# Tuning an antibody Fv against a Pseudomonas NIPSNAP family protein

The starting design is an antibody Fv that sits on a mostly helical patch of a NIPSNAP family protein from Pseudomonas. Every structure and binding outcome here comes from a model, not from a measurement. Numbering is sequential along each chain.

Target: MITCHLKYQIDPYQIPAFENYSRLWIRIVNRMGGTHHGYFLPAEGANNVAYCLFSFPSLADYERYREESKTDPECVSTFALAADKRFIVSTERSFMRPVLD

Starting design: VH: EVQLVESGAEVKKPGSSVKVSCKASGGTFSDNNMSWVRQAPGQGLEWMGRINPKFGRTRYAQKFQGRVTITADESTSTAYMELSSLRSEDTAVYYCARLAVEGYLVFFAYWGQGTTVTVSS VL: QSALTQPASVSGSLGQSVTISCTGTSSDIGRYGYISWYQQHPGKAPNLMIYDTNRASGVSNRFSGSKSGNTASLTISGLQAEDEADYYCSSLLIGGPFVFGGGTKLTVL

Here is the predicted structure of the unmutated complex.
Amino acid sequence: MITCHLKYQIDPYQIPAFENYSRLWIRIVNRMGGTHHGYFLPAEGANNVAYCLFSFPSLADYERYREESKTDPECVSTFALAADKRFIVSTERSFMRPVLD
Amino acid sequence: EVQLVESGAEVKKPGSSVKVSCKASGGTFSDNNMSWVRQAPGQGLEWMGRINPKFGRTRYAQKFQGRVTITADESTSTAYMELSSLRSEDTAVYYCARLAVEGYLVFFAYWGQGTTVTVSS
Amino acid sequence: QSALTQPASVSGSLGQSVTISCTGTSSDIGRYGYISWYQQHPGKAPNLMIYDTNRASGVSNRFSGSKSGNTASLTISGLQAEDEADYYCSSLLIGGPFVFGGGTKLTVL
Repeated sequence: MITCHLKYQIDPYQIPAFENYSRLWIRIVNRMGGTHHGYFLPAEGANNVAYCLFSFPSLADYERYREESKTDPECVSTFALAADKRFIVSTERSFMRPVLD
Repeated sequence: EVQLVESGAEVKKPGSSVKVSCKASGGTFSDNNMSWVRQAPGQGLEWMGRINPKFGRTRYAQKFQGRVTITADESTSTAYMELSSLRSEDTAVYYCARLAVEGYLVFFAYWGQGTTVTVSS
Repeated sequence: QSALTQPASVSGSLGQSVTISCTGTSSDIGRYGYISWYQQHPGKAPNLMIYDTNRASGVSNRFSGSKSGNTASLTISGLQAEDEADYYCSSLLIGGPFVFGGGTKLTVL
């Protein structure tokens, strides 16, 4: 099991757009062989930082997911939505070993 | 220009299976998802499922889960839809339709001519 | 199976305009924020007319799409006899399935 941790710098004036984006990716990851652990949006403190976590059985499975996403119509559409609306400024991606209990 | 040509009409008995083919020409078959949509006589369009030909990943409408199998053969640029345990209510025209993406917009850009499947005793 | 509501029929006279509506719940239309429109003549395959507010290649400028709230509309101006057909709206749902509206039969008087 490997967990992808994503930290987003987001446009604070477009939080609703980022929230919609988050809901799309939760469903996409879950149907494409992953397990999504949720998105975490600004509540108190910084207004421009969000996180998400999702897991795959292995890095090889994650790599296969990334290649497949290039031709999945929902993935392509969702990437294009972010590029068009520009609610994401930057991302930092890390792969971690989960300890859940 | 993308063209989709489906196999010919079928007459089937209840309890049997049917396999409809859809041959694509023009464009890149493996990079585009293919959907199947059916239409019973006098009724509307009903999405059945789709396949990513390169990866073999399928997505089925819940109504058809367990009875429909969609496959693709990249070497012949042909998609297939197999529907098992046929009933009289499966009598319909079956269309293949290729998805296109423009920006974040996803739509059925190209359609086959339709395959009539009649299920009768 | 449809989460998209269309009127069963609409009618209009030659040369006039007609509008066909497609209404979804906010969760259906608001996810990707667009609707596509297909025309189907009897015995023929559906044909893409509009995706969001864009006309498909080769589609007459008499056809236009618009949207407001959770309702999309297809407007056909200068009605011609060949516009008599069934019209379906469609949406991509979260998680990848598509849905079609129940269809609208346009009669040209």

Heavy N33 hydrogen-bonds to the backbone of target T71, and heavy N52 bonds to the same residue. Heavy R50 and R57 form salt bridges with target D72 and E68, respectively. In CDR-H3, heavy L99, V101 and V106 gather around target P73, while heavy Y104 lies along target S77, A80, L81 and D84. Light Y32 and the backbones of light G95 and G96 hydrogen-bond to target E74.

Each mutant is compared with the parent sequence, meaning the best design so far.

## 1. Heavy N33->L / heavy Y104->L

I'd call heavy N33->L / Y104->L a big loser for predicted binding. Leucine cannot make the side-chain hydrogen bond from heavy N33 to target T71, and it has less reach than heavy Y104. The mutant cannot be placed reliably, and neither substitution can be blamed alone.

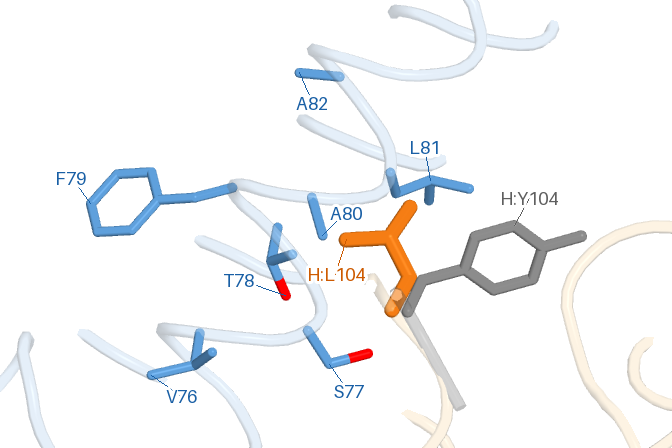
Heavy Y104->L overlaid on the parent pose near target S77, A80 and L81, with the old side chain gray, the new one orange and target residues blue. Each close-up shows one of several predicted models, with close polar atoms joined by dashes; the text counts only contacts that most of the models share.

## 2. Heavy N33->F

In modelled binding, heavy N33->F makes the binder inferior to the parent sequence. The ring rests against target T71, D72 and P73, but the hydrogen bonds from heavy positions 33 and 52 to target T71 disappear. Extra packing apparently does not repay that loss.

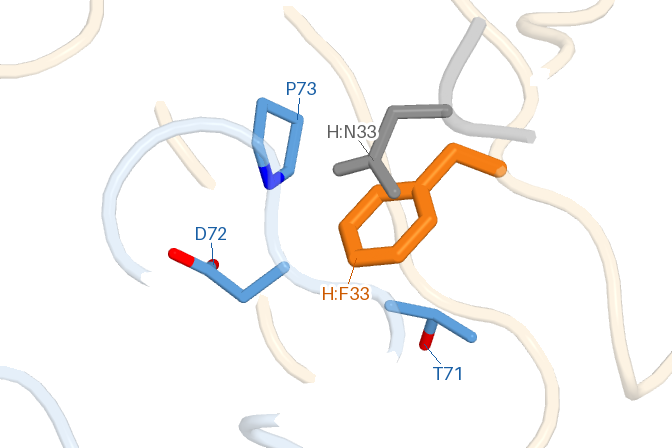
Heavy N33->F beside target T71, D72 and P73.

## 3. Heavy N52->D / heavy V101->T

After heavy N52->D / V101->T, predicted affinity is lower. Aspartate keeps the bond to target T71 but brings negative charge near target E68 and D72. The more polar threonine still touches target V76 but loses P73. Either could account for the drop.

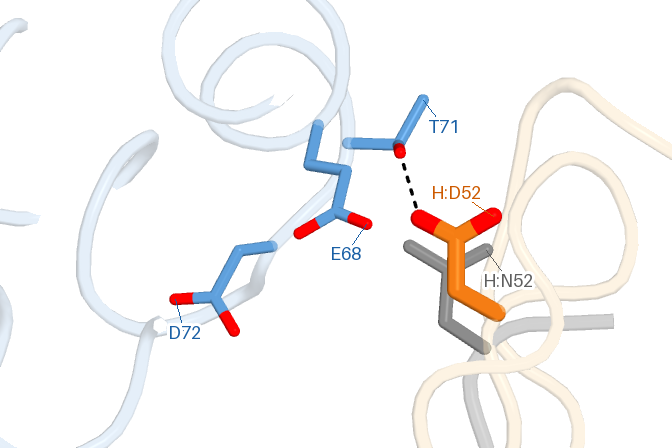
Heavy N52->D with target E68, T71 and D72.

## 4. Heavy R57->K

I'd call heavy R57->K a loser by a wide margin in computed binding. Arginine lies against target M32 and forms a salt bridge with target E68, whereas the lysine mutant has no dependable pose. Since the charge is preserved, arginine's length and flat guanidinium group probably matter.

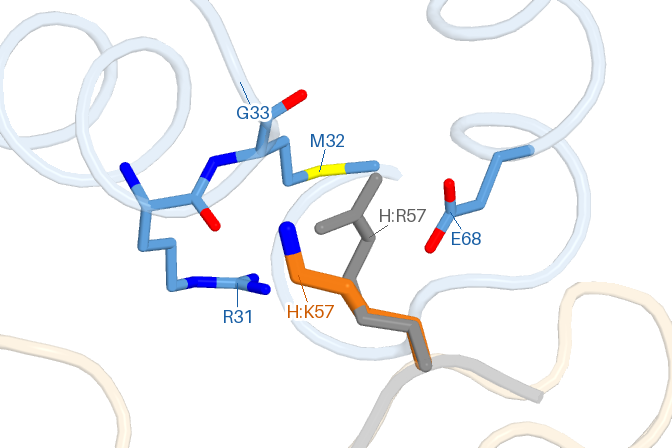
Heavy R57->K superimposed on the parent pose near target R31, M32 and E68.

## 5. Heavy V101->I / light G96->E

Heavy V101->I / light G96->E is expected to make the binder superior to the parent sequence. The pose shifts, and isoleucine touches target T71 and V76 instead of P73 and V76. Light E96 gives up glycine's backbone bond to target E74, which gains salt bridges with heavy R50 and R59. The new packing or the new charge pairs may explain the gain. Both substitutions carry forward.

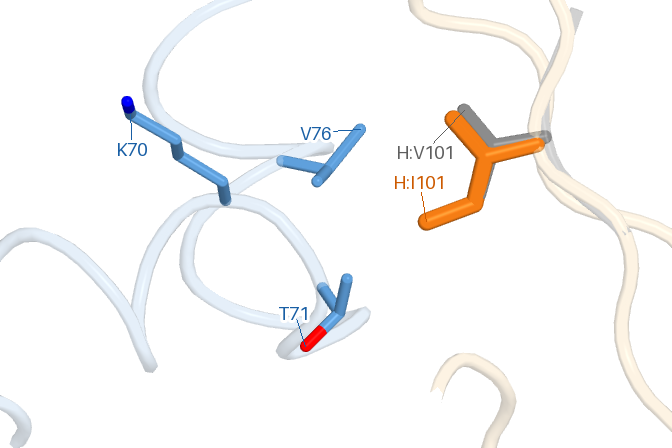
Heavy V101->I near target K70, T71 and V76, with the old binder overlaid on the new pose.

## 6. Heavy N33->L / light E96->G

After heavy N33->L / light E96->G, computed affinity falls. Glycine recovers its backbone bond to target E74, although heavy R50 loses its salt bridge there. Leucine trades the hydrogen bond to target T71 for packing against T71 and P73, plausibly a poor exchange.

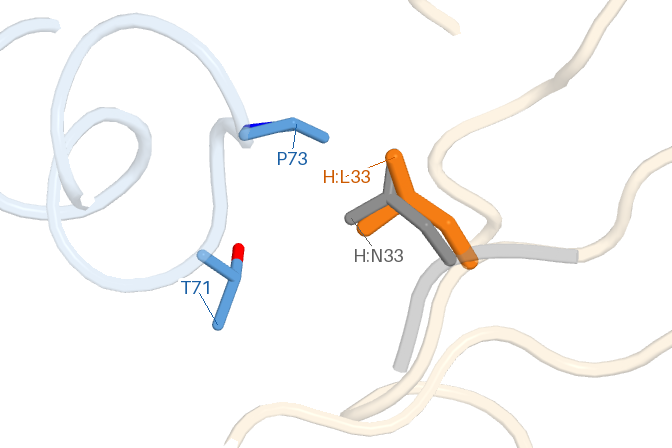
Heavy N33->L against target T71 and P73.

## 7. Heavy Y104->L / heavy L105->I

I'd call heavy Y104->L / L105->I a winner for predicted binding. In the shifted pose, heavy Y104 covers target V76, F79, A80 and A83, and leucine keeps all but A83. A compact aliphatic side chain may suit this nonpolar surface. Heavy position 105, previously without a steady contact, now grazes target V76, and light R31 reaches target N20. The credit cannot be divided, and both substitutions join the parent sequence.

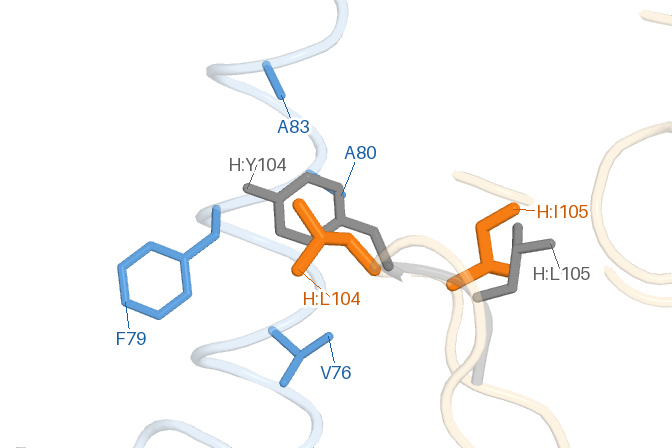
Heavy Y104->L / L105->I with target V76, F79, A80 and A83.

## 8. Heavy N33->L / light E96->G

On this new background, heavy N33->L / light E96->G is predicted to make the binder far inferior to the parent sequence. Heavy positions 33 and 52 both lose their bonds to target T71, and leucine touches only target P73. Glycine merely brushes target E74, so it seems to offer little compensation.

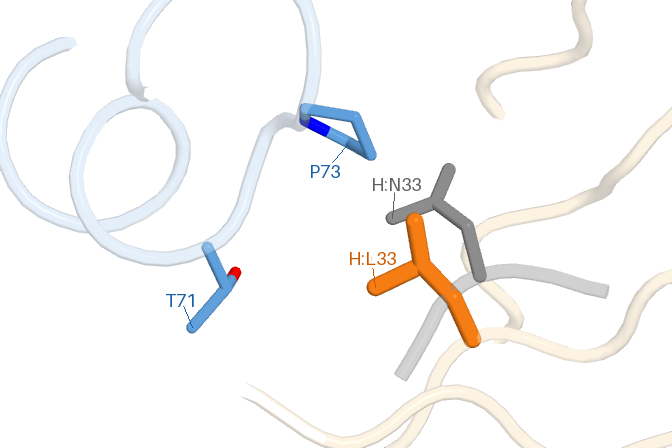
Heavy N33->L near target T71 and P73.

## 9. Heavy R50->Q / heavy F55->Y

After heavy R50->Q / F55->Y, modelled affinity is lower. Glutamine removes a positive charge near target R31 but forfeits salt bridges to target D72 and E74, which may be worth more. Tyrosine keeps phenylalanine's contacts with target R64 and E68 but loses E67, so it could also contribute.

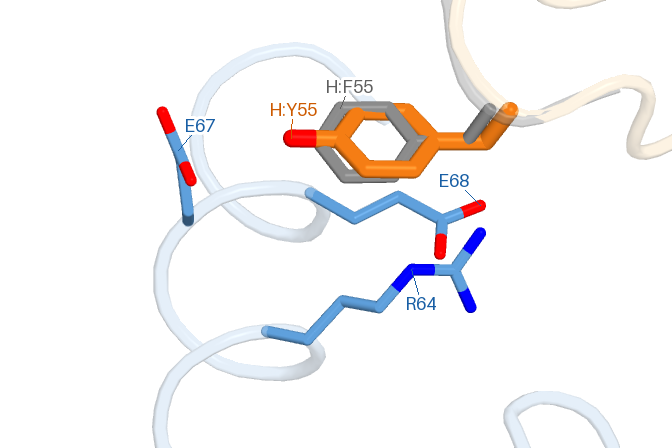
Heavy F55->Y beside target R64, E67 and E68.

## 10. Heavy N33->L

I'd call heavy N33->L on its own a severe loser for predicted binding. Asparagine bonds to the target T71 backbone and touches target P73, while the leucine mutant finds no convincing placement. The side chains are similar in size, which points to the amide as the important feature.

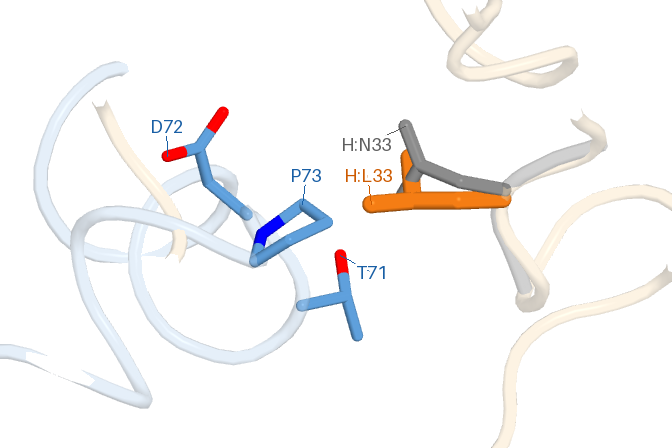
Heavy N33->L overlaid on the parent pose by target T71, D72 and P73.

## 11. Heavy N52->I / light G30->A

In computed binding, heavy N52->I / light G30->A leaves the binder greatly inferior to the parent sequence. The mutant's pose is uncertain. Isoleucine cannot reproduce the side-chain bond from heavy N52 to target T71, making it the likelier cause. Light G30 has no stable target contact, though alanine could disturb its loop.

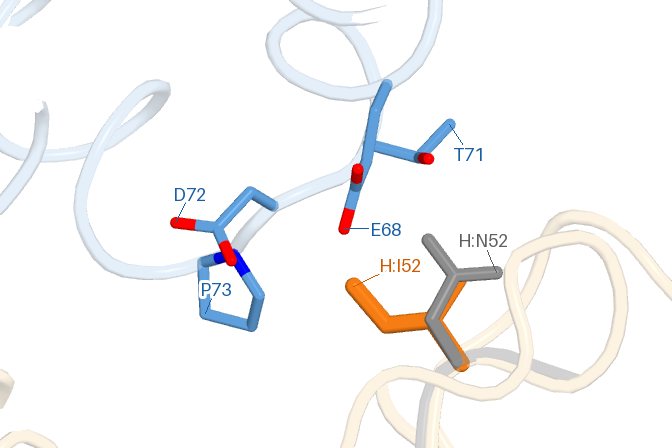
Heavy N52->I superimposed on the parent pose near target E68, T71, D72 and P73.

## 12. Heavy N33->I / light Y34->R

After heavy N33->I / light Y34->R, expected affinity is much lower. Isoleucine removes the amide that bonds to target T71, and arginine puts a charge where tyrosine meets target A80. Both could hurt, but there is no trustworthy pose to inspect.

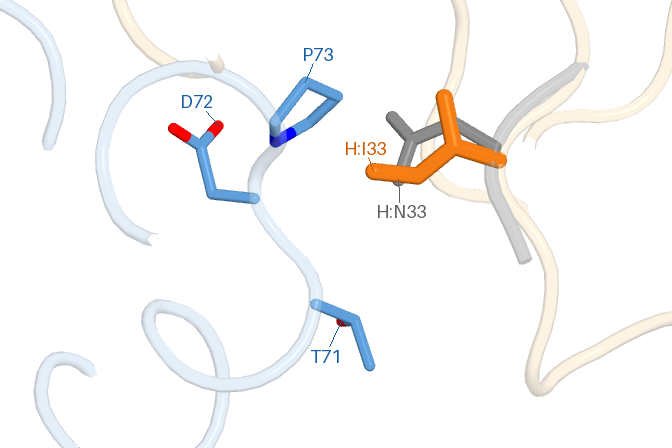
Heavy N33->I laid over the parent pose beside target T71, D72 and P73.

## 13. Light R31->Q / light L93->A

I'd call light R31->Q / L93->A roughly neutral for predicted binding. Glutamine replaces arginine's packing against target N20 with a hydrogen bond, and light position 93 makes no lasting contact either way. These peripheral changes appear tolerated, but neither is kept.

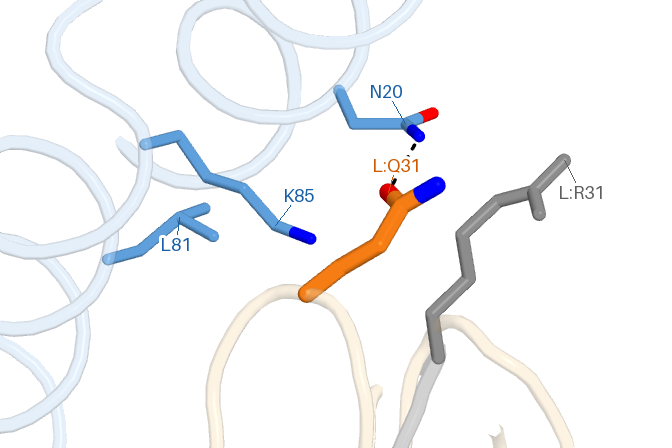
Light R31->Q near target N20, L81 and K85, with the old binder overlaid on the new pose.

## 14. Light E96->G

In modelled binding, light E96->G makes the binder superior to the parent sequence. Glutamate has no steady partner on the target, whereas glycine restores the backbone bond to target E74. Removing a negative charge near that acidic residue may also help. The reversion is kept, and it suggests that heavy V101->I drove the gain in mutant 5.

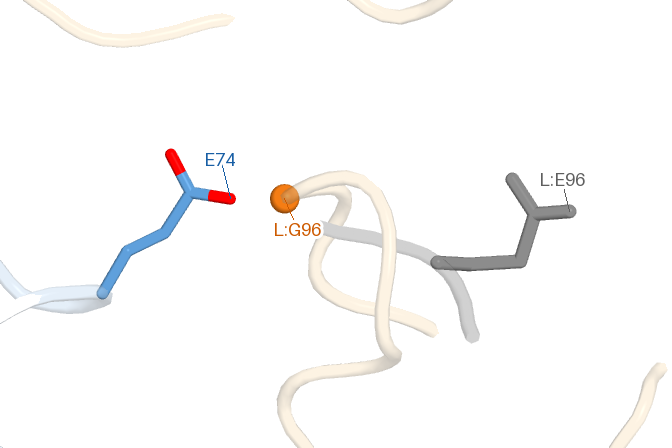
Light E96->G beside target E74, with the old binder superimposed on the new pose.

## 15. Heavy N33->L / light D28->N

After heavy N33->L / light D28->N, predicted affinity is far lower. Leucine rests against target T71 and P73, but heavy positions 33 and 52 again lose their hydrogen bonds. Light position 28 has no consistent contact before or after, so the leucine is the probable cause, as in mutant 10.

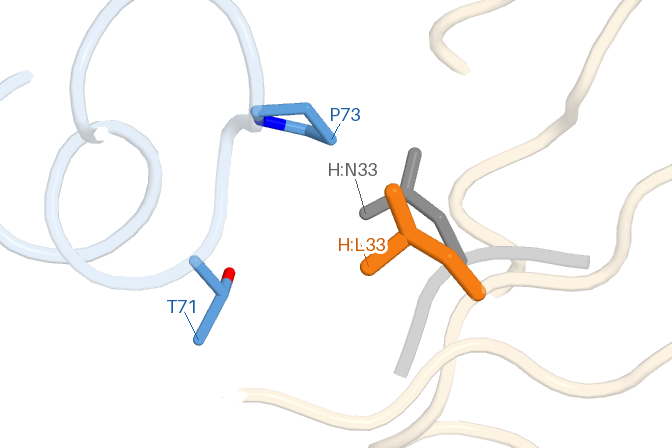
Heavy N33->L with target T71 and P73.

## The final design and what this target wants

The best design is mutant 14, which is predicted to bind far better than the start and has a confidently modelled interface. Its net substitutions are heavy V101->I / Y104->L / L105->I.

Final design: VH: EVQLVESGAEVKKPGSSVKVSCKASGGTFSDNNMSWVRQAPGQGLEWMGRINPKFGRTRYAQKFQGRVTITADESTSTAYMELSSLRSEDTAVYYCARLAIEGLIVFFAYWGQGTTVTVSS VL: QSALTQPASVSGSLGQSVTISCTGTSSDIGRYGYISWYQQHPGKAPNLMIYDTNRASGVSNRFSGSKSGNTASLTISGLQAEDEADYYCSSLLIGGPFVFGGGTKLTVL

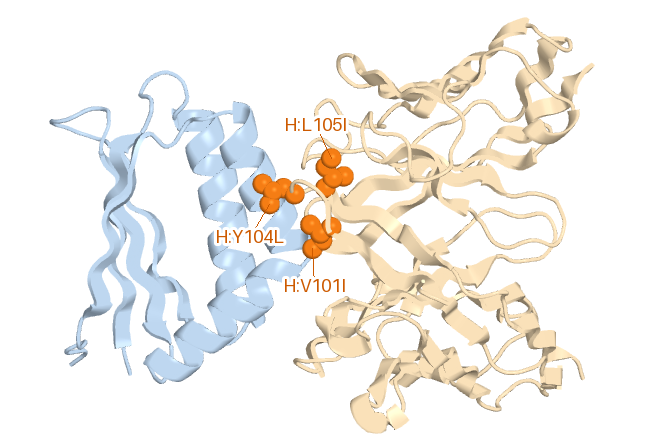
The final complex, with the target pale blue, the binder pale orange and side chains that differ from the start as orange spheres.

The predictions favor small amides facing target T71. The case is strongest for heavy N33, where every mutant with a hydrophobic replacement fares worse. Heavy N52 looks similarly useful, though it is changed only alongside other substitutions.

They favor arginines facing the acidic residues: heavy R57 with target E68, heavy R50 with target D72, and heavy R59 with target E74. Glycine at light 96 lets the backbone bond to target E74 as well.

Nonpolar packing completes the interface. Heavy I101, L104 and V106 cover the target surface around P73, V76, F79 and A80, while heavy F55 lies along target R64, E67 and E68.

The predictions argue against trading the bonds to target T71 for hydrophobic bulk, substituting lysine for heavy R57, or placing glutamate at light 96.